The chemical problem at this site is how to cover a greasy patch while accommodating the charged and polar groups around it. The target is a bacterial protein containing a response regulatory domain, and the site spans helices and neighbouring loops. All structures and effects described here are unverified predictions from a structural model.

Target sequence: MEKGYILVAEDDPVLREVYVKKFSIAGYKIHTANNGEETLTAIEQETPDLLLLDINMPVMDGFSVLEKFPKEERTFPIILLTNFGDDKNRARGEELGADDYFIKSQMTMRKLLEMVDDLMKARRYWNK

Starting binder sequence: MRFSEEELERIIRERFRLYKEQIGDPFDVAKQVALDFRDPESVFGGFDEEERRAFYRIAFKVFGEELEAEQ

Predicted starting complex, target first:
Amino acid sequence: MEKGYILVAEDDPVLREVYVKKFSIAGYKIHTANNGEETLTAIEQETPDLLLLDINMPVMDGFSVLEKFPKEERTFPIILLTNFGDDKNRARGEELGADDYFIKSQMTMRKLLEMVDDLMKARRYWNK
Amino acid sequence: MRFSEEELERIIRERFRLYKEQIGDPFDVAKQVALDFRDPESVFGGFDEEERRAFYRIAFKVFGEELEAEQ
């Protein structure tokens, strides 16, 4: 059974590979985008089941992408990715409707997989 | 380039080794090495574009090796 399609918007090539390998091994379909404009193009080409969205991307940042997909208007959850914890960025992400928040410097990839699994399960329940 | 590719590879492999001892999980090790690269106060601070490309090429290679070694 297909577990779902994750789009990863991340500008760091090593981090992108970490996400791709981790989630592919877990059975997810993965595509990547290097910046906000590529993220928007990728979403238009195929709506993801979940978006992992880096805040600090060149060209168009993650908050700008998040603003284009209000929680009430999208069909997929968004987890914001940030390098370090920041109360201001967390509050802004919550205000713009992010579904969860991953701090790269403080949280493990196993935790991220758990967050993804939980949101993907919840999404299927509510979107039946 | 401030470091030769050979010197840079030694530095990156030492970082992977140290984090493997501290953290263990190769995904989190690679994540930490990538975060070090973004830290301007790290040994990687001030890298030019050639050094940046070499970093990514080498880190990519070493991460792949570490995943295979976990078999």
């Amino acid at each position: 059974m297909e577990k779902g399609y994750i789009l990863v918007a991340e500008d760091d090539p090593v981090l992108r590979e970490v996400y791709v390998k981790k989630f592919s091994i877990a059975g997810y379909k993965i595509h990547t985008a290097n910046n906000g404009e590529e993220t928007l193009t990728a979403i238009e080409q195929e709506t993801p089941d979940l978006l992992l969205l880096d805040i600090n991307m060149p060209v168009m940042d993650g908050f700008s992408v998040l603003e284009k997909f209000p929680k009430e208007e999208r069909t997929f959850p968004i987890i914001l990715l940030t390098n370090f914890g920041d109360d201001k960025n967390r509050a802004r992400g919550e205000e713009l409707g992010a579904d969860d928040y991953f701090i790269k410097s403080q949280m493990t990839m196993r935790k991220l997989l758990e967050m993804v699994d939980d949101l993907m399960k919840a999404r299927r329940y509510w979107n039946k | 380039m401030r470091f030769s590719e050979e010197e840079l590879e030694r530095i990156i492999r030492e970082r992977f080794r140290l984090y493997k001892e501290q953290i263990g999980d190769p995904f989190d090790v690679a994540k930490q090495v990538a975060l070090d690269f973004r830290d301007p106060e790290s040994v990687f601070g001030g890298f030019d574009e050639e050094e940046r490309r070499a970093f990514y090429r080498i880190a990519f290679k070493v991460f792949g090796e570490e995943l295979e070694a976990e078999q």

The binder met the target with its second and third helices. From the second, Phe27 lay against the target's Val18, Lys21, Lys22 and Met109, and Ala34 against Val14 and Leu15. The third ran along the target from Asp12 to Lys21. Every replacement was made in the binder, on the best design so far, called the template.

The first design put aspartate in place of Leu35, which rested on the target's Asn83, Lys104 and Ser105, and tyrosine in place of Phe60, which touched its Glu17. The pair was predicted to compromise affinity severely. Tyr60 kept its contact, but Asp35 found no steady partner, and the binder's Lys31 no longer leaned on the target's Lys104. A short, charged side chain probably could not cover the surface that leucine had.

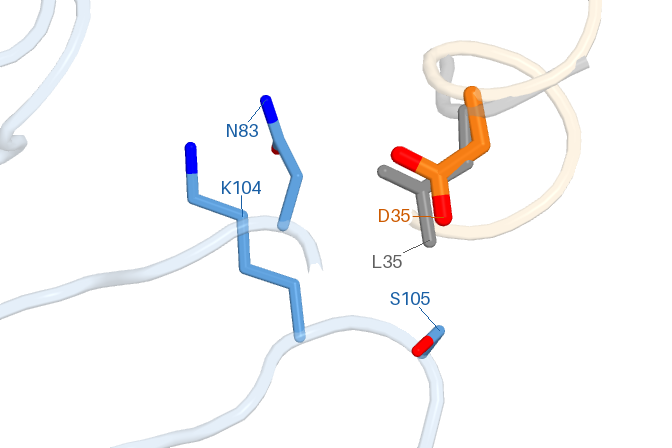
Aspartate in place of Leu35 near the target's Asn83, Lys104 and Ser105, with the old side chain gray, the new one orange and target residues blue. Only one of the repeated predictions is pictured each time, with dashes for its possible hydrogen bonds; only those that persist from model to model count as bonds in the text.

Next came valine in place of Lys31 and lysine in place of Arg38. Lys31 had touched the target's Leu15, Lys104 and Met109 and hydrogen-bonded to its backbone, while Arg38 had formed salt bridges with its Asp11 and Asp12. Carrying both, the binder was predicted to bind better, and it became the template. Val31 kept the packing without the hydrogen bonds; Lys38 kept the Asp12 bridge and lay against Asn83. Valine may suit these greasy neighbours because it buries no charge, though either replacement could have been responsible.

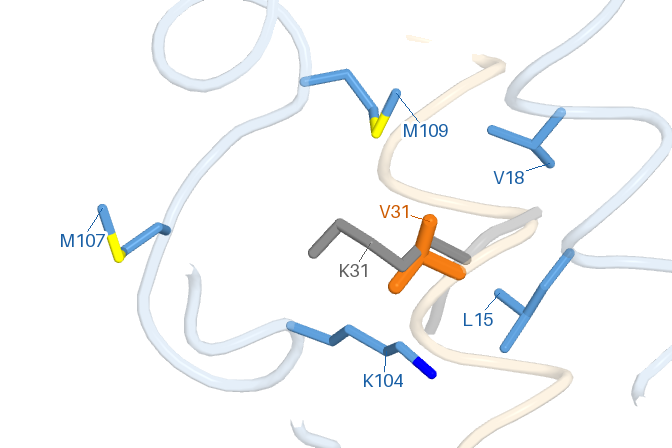
Valine in place of Lys31, with the target's Leu15, Lys104 and Met109.

Glutamine in place of Val31 was then combined with histidine in place of Ala34; both old residues touched the target's Leu15. Modelled binding got much worse. Gln31 hydrogen-bonded to the target's backbone at Lys104 and Met107 but left Leu15 and Met109. His34 bonded to Asp12 and Asn83, while the binder's Lys38 lost its salt bridge. New hydrogen bonds, which must compete with water, apparently did not repay those losses.

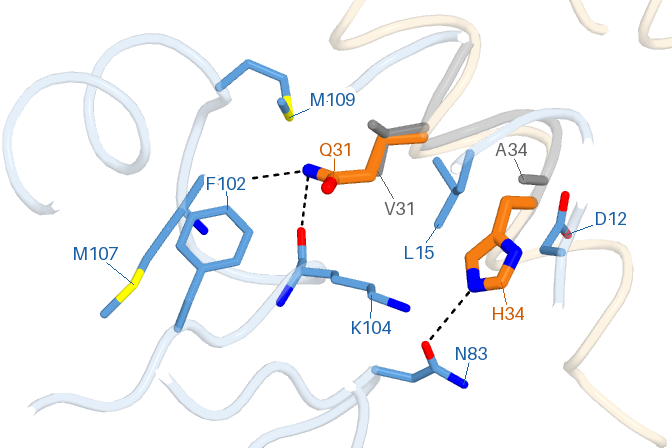
Glutamine in place of Val31 and histidine in place of Ala34, with the target's Asp12, Leu15, Asn83 and Lys104.

Another design had tyrosine in place of Ala30, which grazed the target's Val14 and Val18, and asparagine in place of Lys38, the partner of its Asp12. According to the prediction, this variant bound far worse than the template. The tyrosine added no real contact, and Asn38 offered Asp12 only a neutral hydrogen bond. Losing the charge pair was a plausible cost.

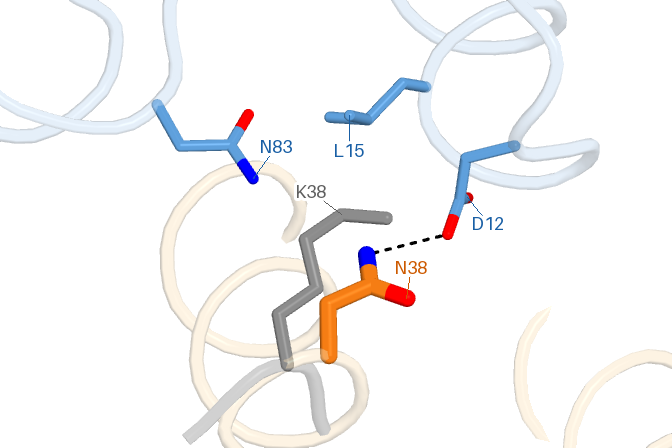
Asparagine in place of Lys38, with the target's Asp12, Leu15 and Asn83.

On the third helix, tryptophan went in place of Tyr56 and tyrosine in place of Phe63. Tyr56 had hydrogen-bonded to the target's Asp12 and touched Pro13; Phe63 lay on its Glu17 and Val18. Owing to these replacements, the modelled complex weakened greatly. Trp56 kept only Pro13, while Tyr63 retained both neighbours. Extra bulk or a poorly placed hydroxyl may have hurt, but the contacts did not settle it.

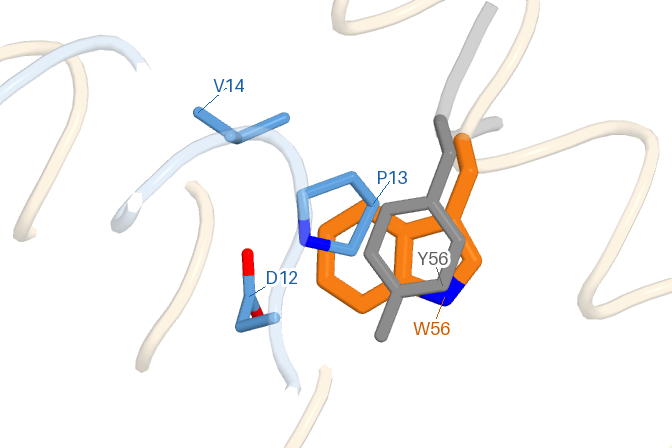
Tryptophan in place of Tyr56, with the target's Asp12, Pro13 and Val14.

Isoleucine was tried in place of both Asp28 and the marginal Ala30. Asp28 had touched the target's Thr108 and accepted a hydrogen bond from the backbone of Met109. The replacements cut predicted affinity sharply, and the model could not place the binder reliably. Isoleucine's side chain cannot make that bond, which may have been an anchor.

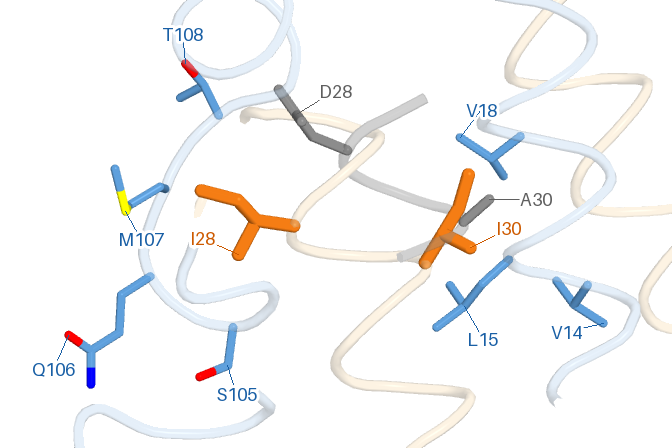
Isoleucine in place of Asp28 and Ala30, with the target's Val14, Val18 and Thr108.

Arginine returned in place of Lys38, which contacted the target's Asp12 and Asn83, alongside isoleucine in place of Phe63, which covered its Glu17 and Val18. Carrying these, the binder was expected to bind far worse. Arg38 again bridged Asp11 and Asp12, but Ile63 touched only Val14, and other third-helix contacts shifted. Since the charge pairing survived, the missing ring was the likelier cause.

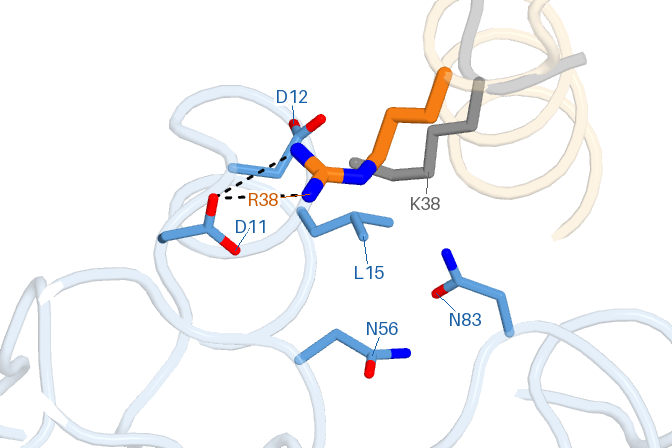
Arginine in place of Lys38, with the target's Asp11, Asp12 and Asn83.

The next design set glutamine in place of Val31, beside the target's Leu15 and Met109, and arginine in place of Leu35, beside its Asn83, Lys104 and Ser105. Computed binding fell steeply. Gln31 bonded to the Lys104 backbone but lost Met109, and Arg35 kept only Ser105. Both exchanged nonpolar cover for polar groups, and arginine may also have been unwelcome near the target's lysine.

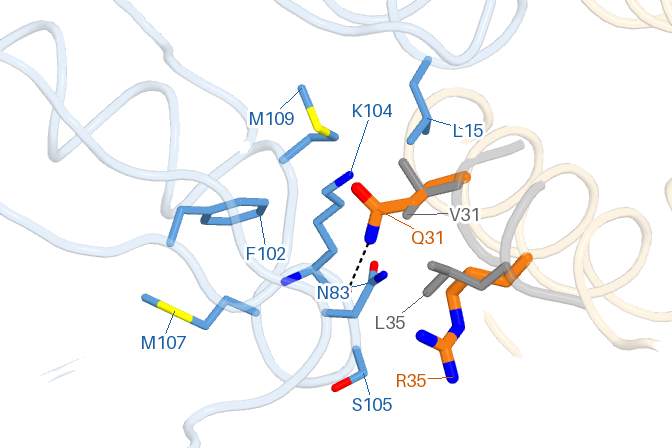
Glutamine in place of Val31 and arginine in place of Leu35, with the target's Leu15, Lys104, Ser105 and Met109.

The same positions, with the same original contacts, then received isoleucine in place of Val31 and tyrosine in place of Leu35. The prediction had this variant binding worse than the template. Ile31 reached the target's Val18 and Tyr35 hydrogen-bonded to its Asn83, but the binder's Lys38 left Asn83 and sat near the like-charged Lys104. The larger side chains perhaps disturbed their neighbour.

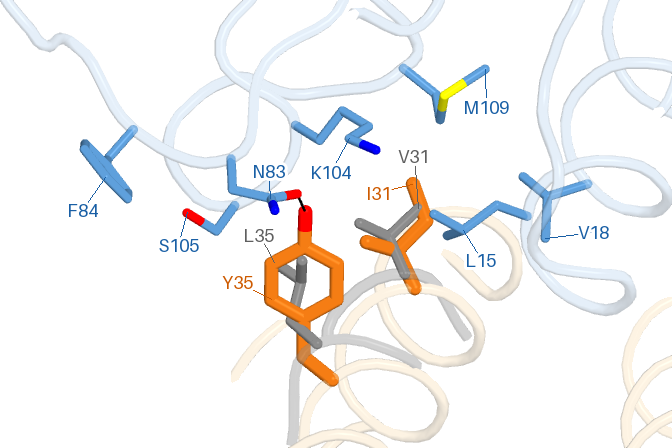
Tyrosine in place of Leu35 and isoleucine in place of Val31, with the target's Val18, Asn83 and Lys104.

Valine in place of Ala59, which only brushed the target's Val14, came with isoleucine in place of Phe60, which touched its Glu17. The modelled complex strengthened, and this design became the template. Val59 settled on Val14, and Ile60 spanned Pro13, Val14 and Glu17. The binder's Tyr56 traded Asp12 for Val14, and its Phe63 reached Lys21. Together, the branched side chains seemed to enclose the target's exposed valine more completely.

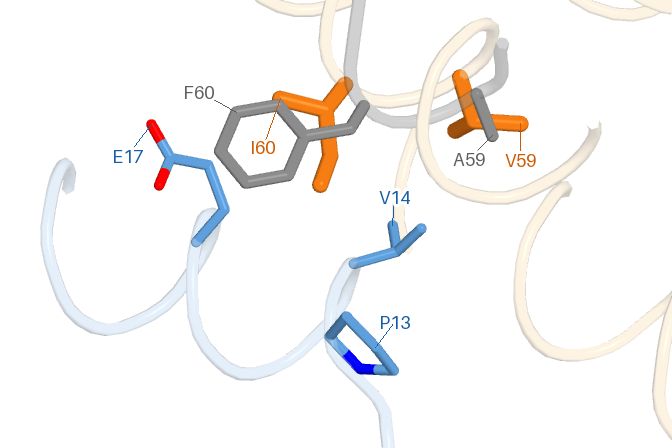
Isoleucine in place of Phe60 and valine in place of Ala59, with the target's Pro13, Val14 and Glu17.

Glutamate in place of Ala30, at the fringe of the target's Val14 and Val18, was paired with isoleucine in place of Leu35, on its Asn83 to Ser105 loop surface. Predicted affinity was badly compromised, and no dependable binding arrangement emerged. A charge beside two valines could have been costly, as could isoleucine's different branching.

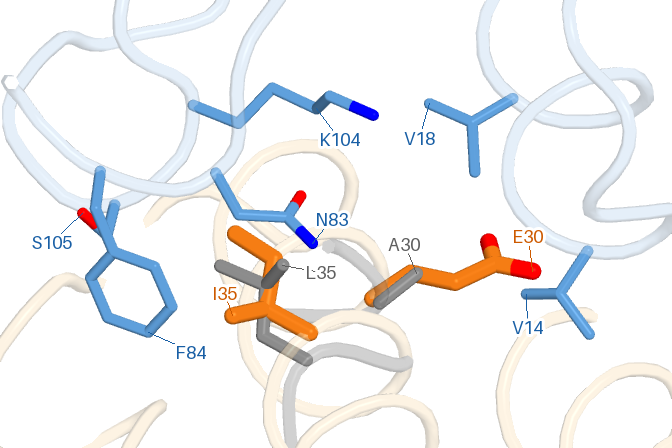
Isoleucine in place of Leu35 and glutamate in place of Ala30, with the target's Val14, Val18, Asn83 and Lys104.

Leucine then went in place of both Phe37, in the second helix, and Phe47, in a loop. Neither had steady contact with the target. Carrying the two leucines, the binder was predicted to bind better, and they were kept in the template. They did not engage the target either, so contacts could not explain the gain; the binder's own packing may have changed.

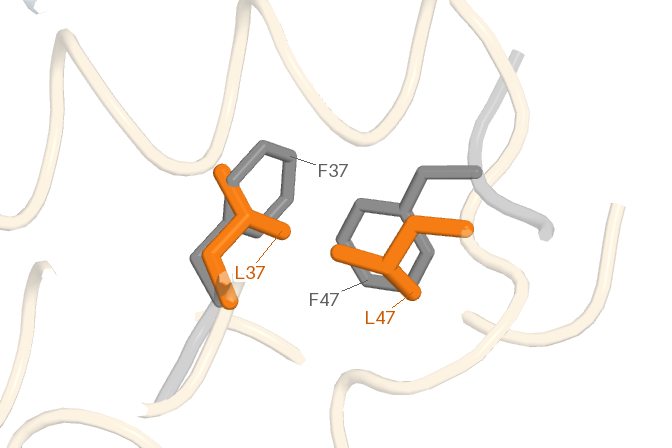
Leucine in place of Phe37 and Phe47, with no target residue close enough to draw.

A further design put arginine in place of Val59, on the target's Val14, and methionine in place of Phe63, on its Glu17, Val18 and Lys21. Binding got much worse in the model. Arg59 gained a salt bridge to Asp12, but Met63 lost Val18 and Lys21, and the binder's Tyr56 left Pro13 and Val14. The charge pair apparently could not offset the lost packing.

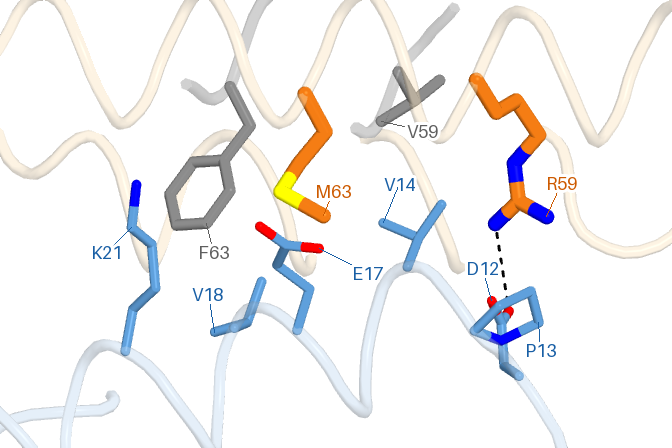
Methionine in place of Phe63 and arginine in place of Val59, with the target's Asp12, Val14, Val18 and Lys21.

Valine in place of Leu35, which covered the target's Asn83, Lys104 and Ser105, accompanied lysine in place of Leu67, which leaned on its Lys21. According to the prediction, the variant bound worse than the template. Val35 scarcely reached its neighbours and Lys67 had no steady contact. Valine was probably too short, and the new lysine may have been repelled by Lys21.

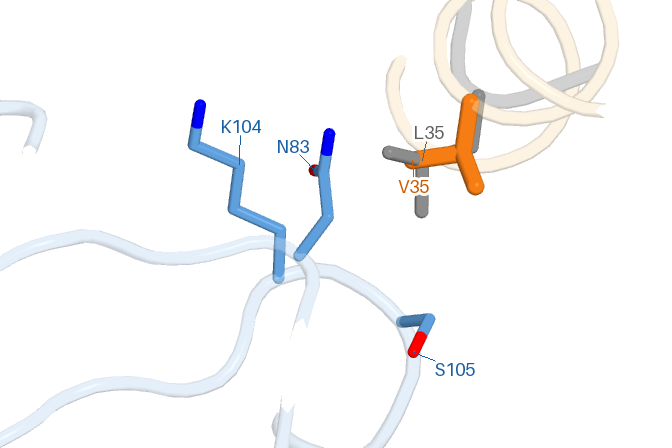
Valine in place of Leu35, with the target's Asn83, Lys104 and Ser105.

Histidine was tested in place of Leu35, against those same loop residues, with methionine in place of Tyr56, which lay on the target's Pro13 and Val14. The computed complex weakened. Met56 preserved both contacts, whereas His35 kept only Ser105; the binder's Ala34 also lost Leu15, and its Lys38 lost Asn83. This suggested trouble mainly at position 35.

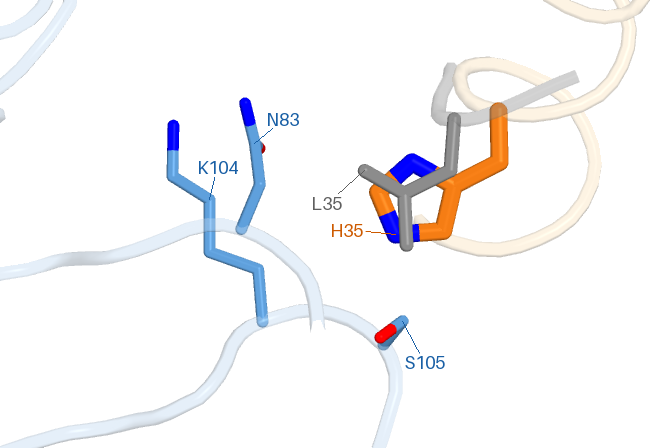
Histidine in place of Leu35, with the target's Asn83, Lys104 and Ser105.

Threonine in place of Val31, which touched the target's Leu15 and Met109, was joined by serine in place of Tyr56, on its Pro13 and Val14. The pair largely spared predicted affinity, and the template stayed. Thr31 kept Leu15 and Ser56 kept Pro13. Threonine's valine-like shape may have sufficed, and the tyrosine ring appeared dispensable.

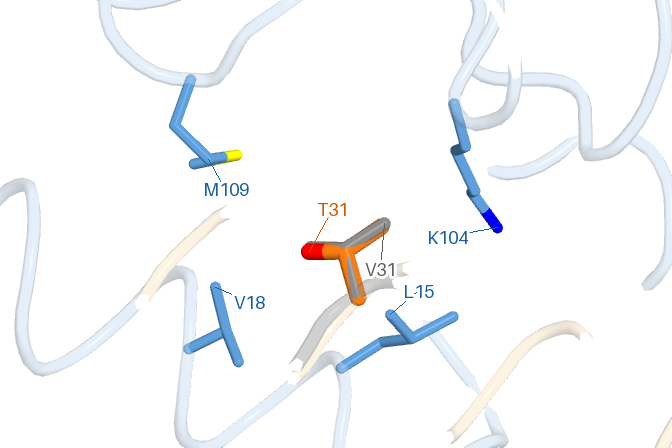
Threonine in place of Val31, with the target's Leu15 and Met109.

Leucine in place of Asp28, which bonded to the target's Met109 backbone, came with aspartate in place of Phe63, which covered its Glu17, Val18 and Lys21. Carrying these, the binder was expected to bind far worse, and its position became uncertain. Removing the hydrogen bond or putting an acid beside Glu17 could each have been to blame.

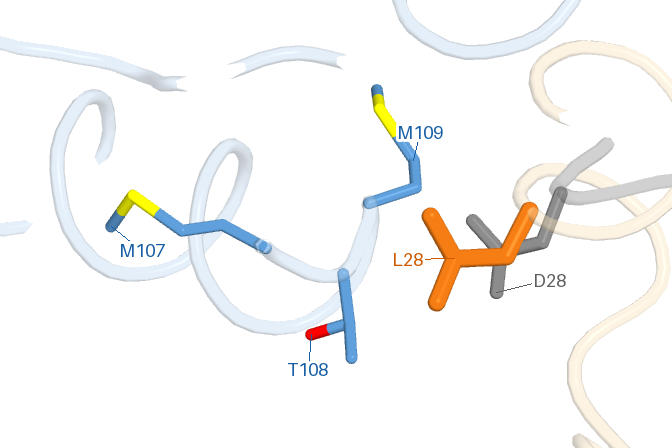
Leucine in place of Asp28, with the target's Met107, Thr108 and Met109.

The best design therefore carried Val31, Leu37, Lys38, Leu47, Val59 and Ile60. It was predicted to bind far better than the start, with a confidently modelled interface.

Final binder sequence: MRFSEEELERIIRERFRLYKEQIGDPFDVAVQVALDLKDPESVFGGLDEEERRAFYRIVIKVFGEELEAEQ

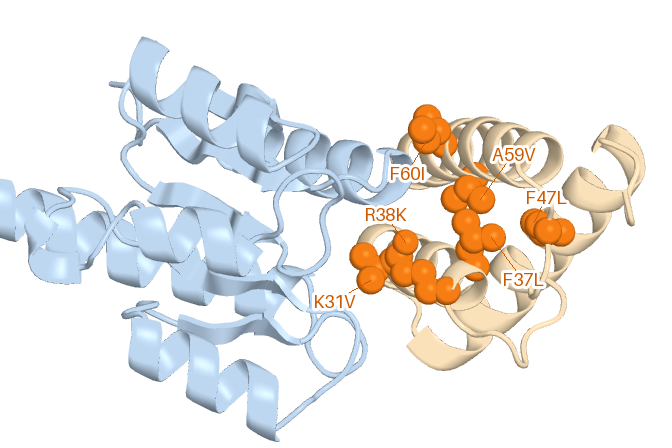
The final complex, with the target pale blue, the binder pale orange and side chains that differ from the start as orange spheres.

Replacements always came in pairs, so preferences at single positions remained inferences. The predictions favored nonpolar cover for the target's helical patch: a compact branched residue at binder position 31 against Leu15 and Met109, alanine at 34, valine and isoleucine at 59 and 60 around Val14, and phenylalanine at 63 over Glu17, Val18 and Lys21. Phe27, never varied, and Leu67 completed that surface. At the loops, they favored Asp28 for the target's Met109 backbone, Leu35 against Asn83, Lys104 and Ser105, and Lys38 to pair with Asp12. Position 56 tolerated a small side chain, and leucines at 37 and 47 helped from outside the interface. The predictions disfavored designs that enlarged Ala30, replaced Asp28, Leu35 or Phe63, or gave up close packing for extra hydrogen bonds and salt bridges.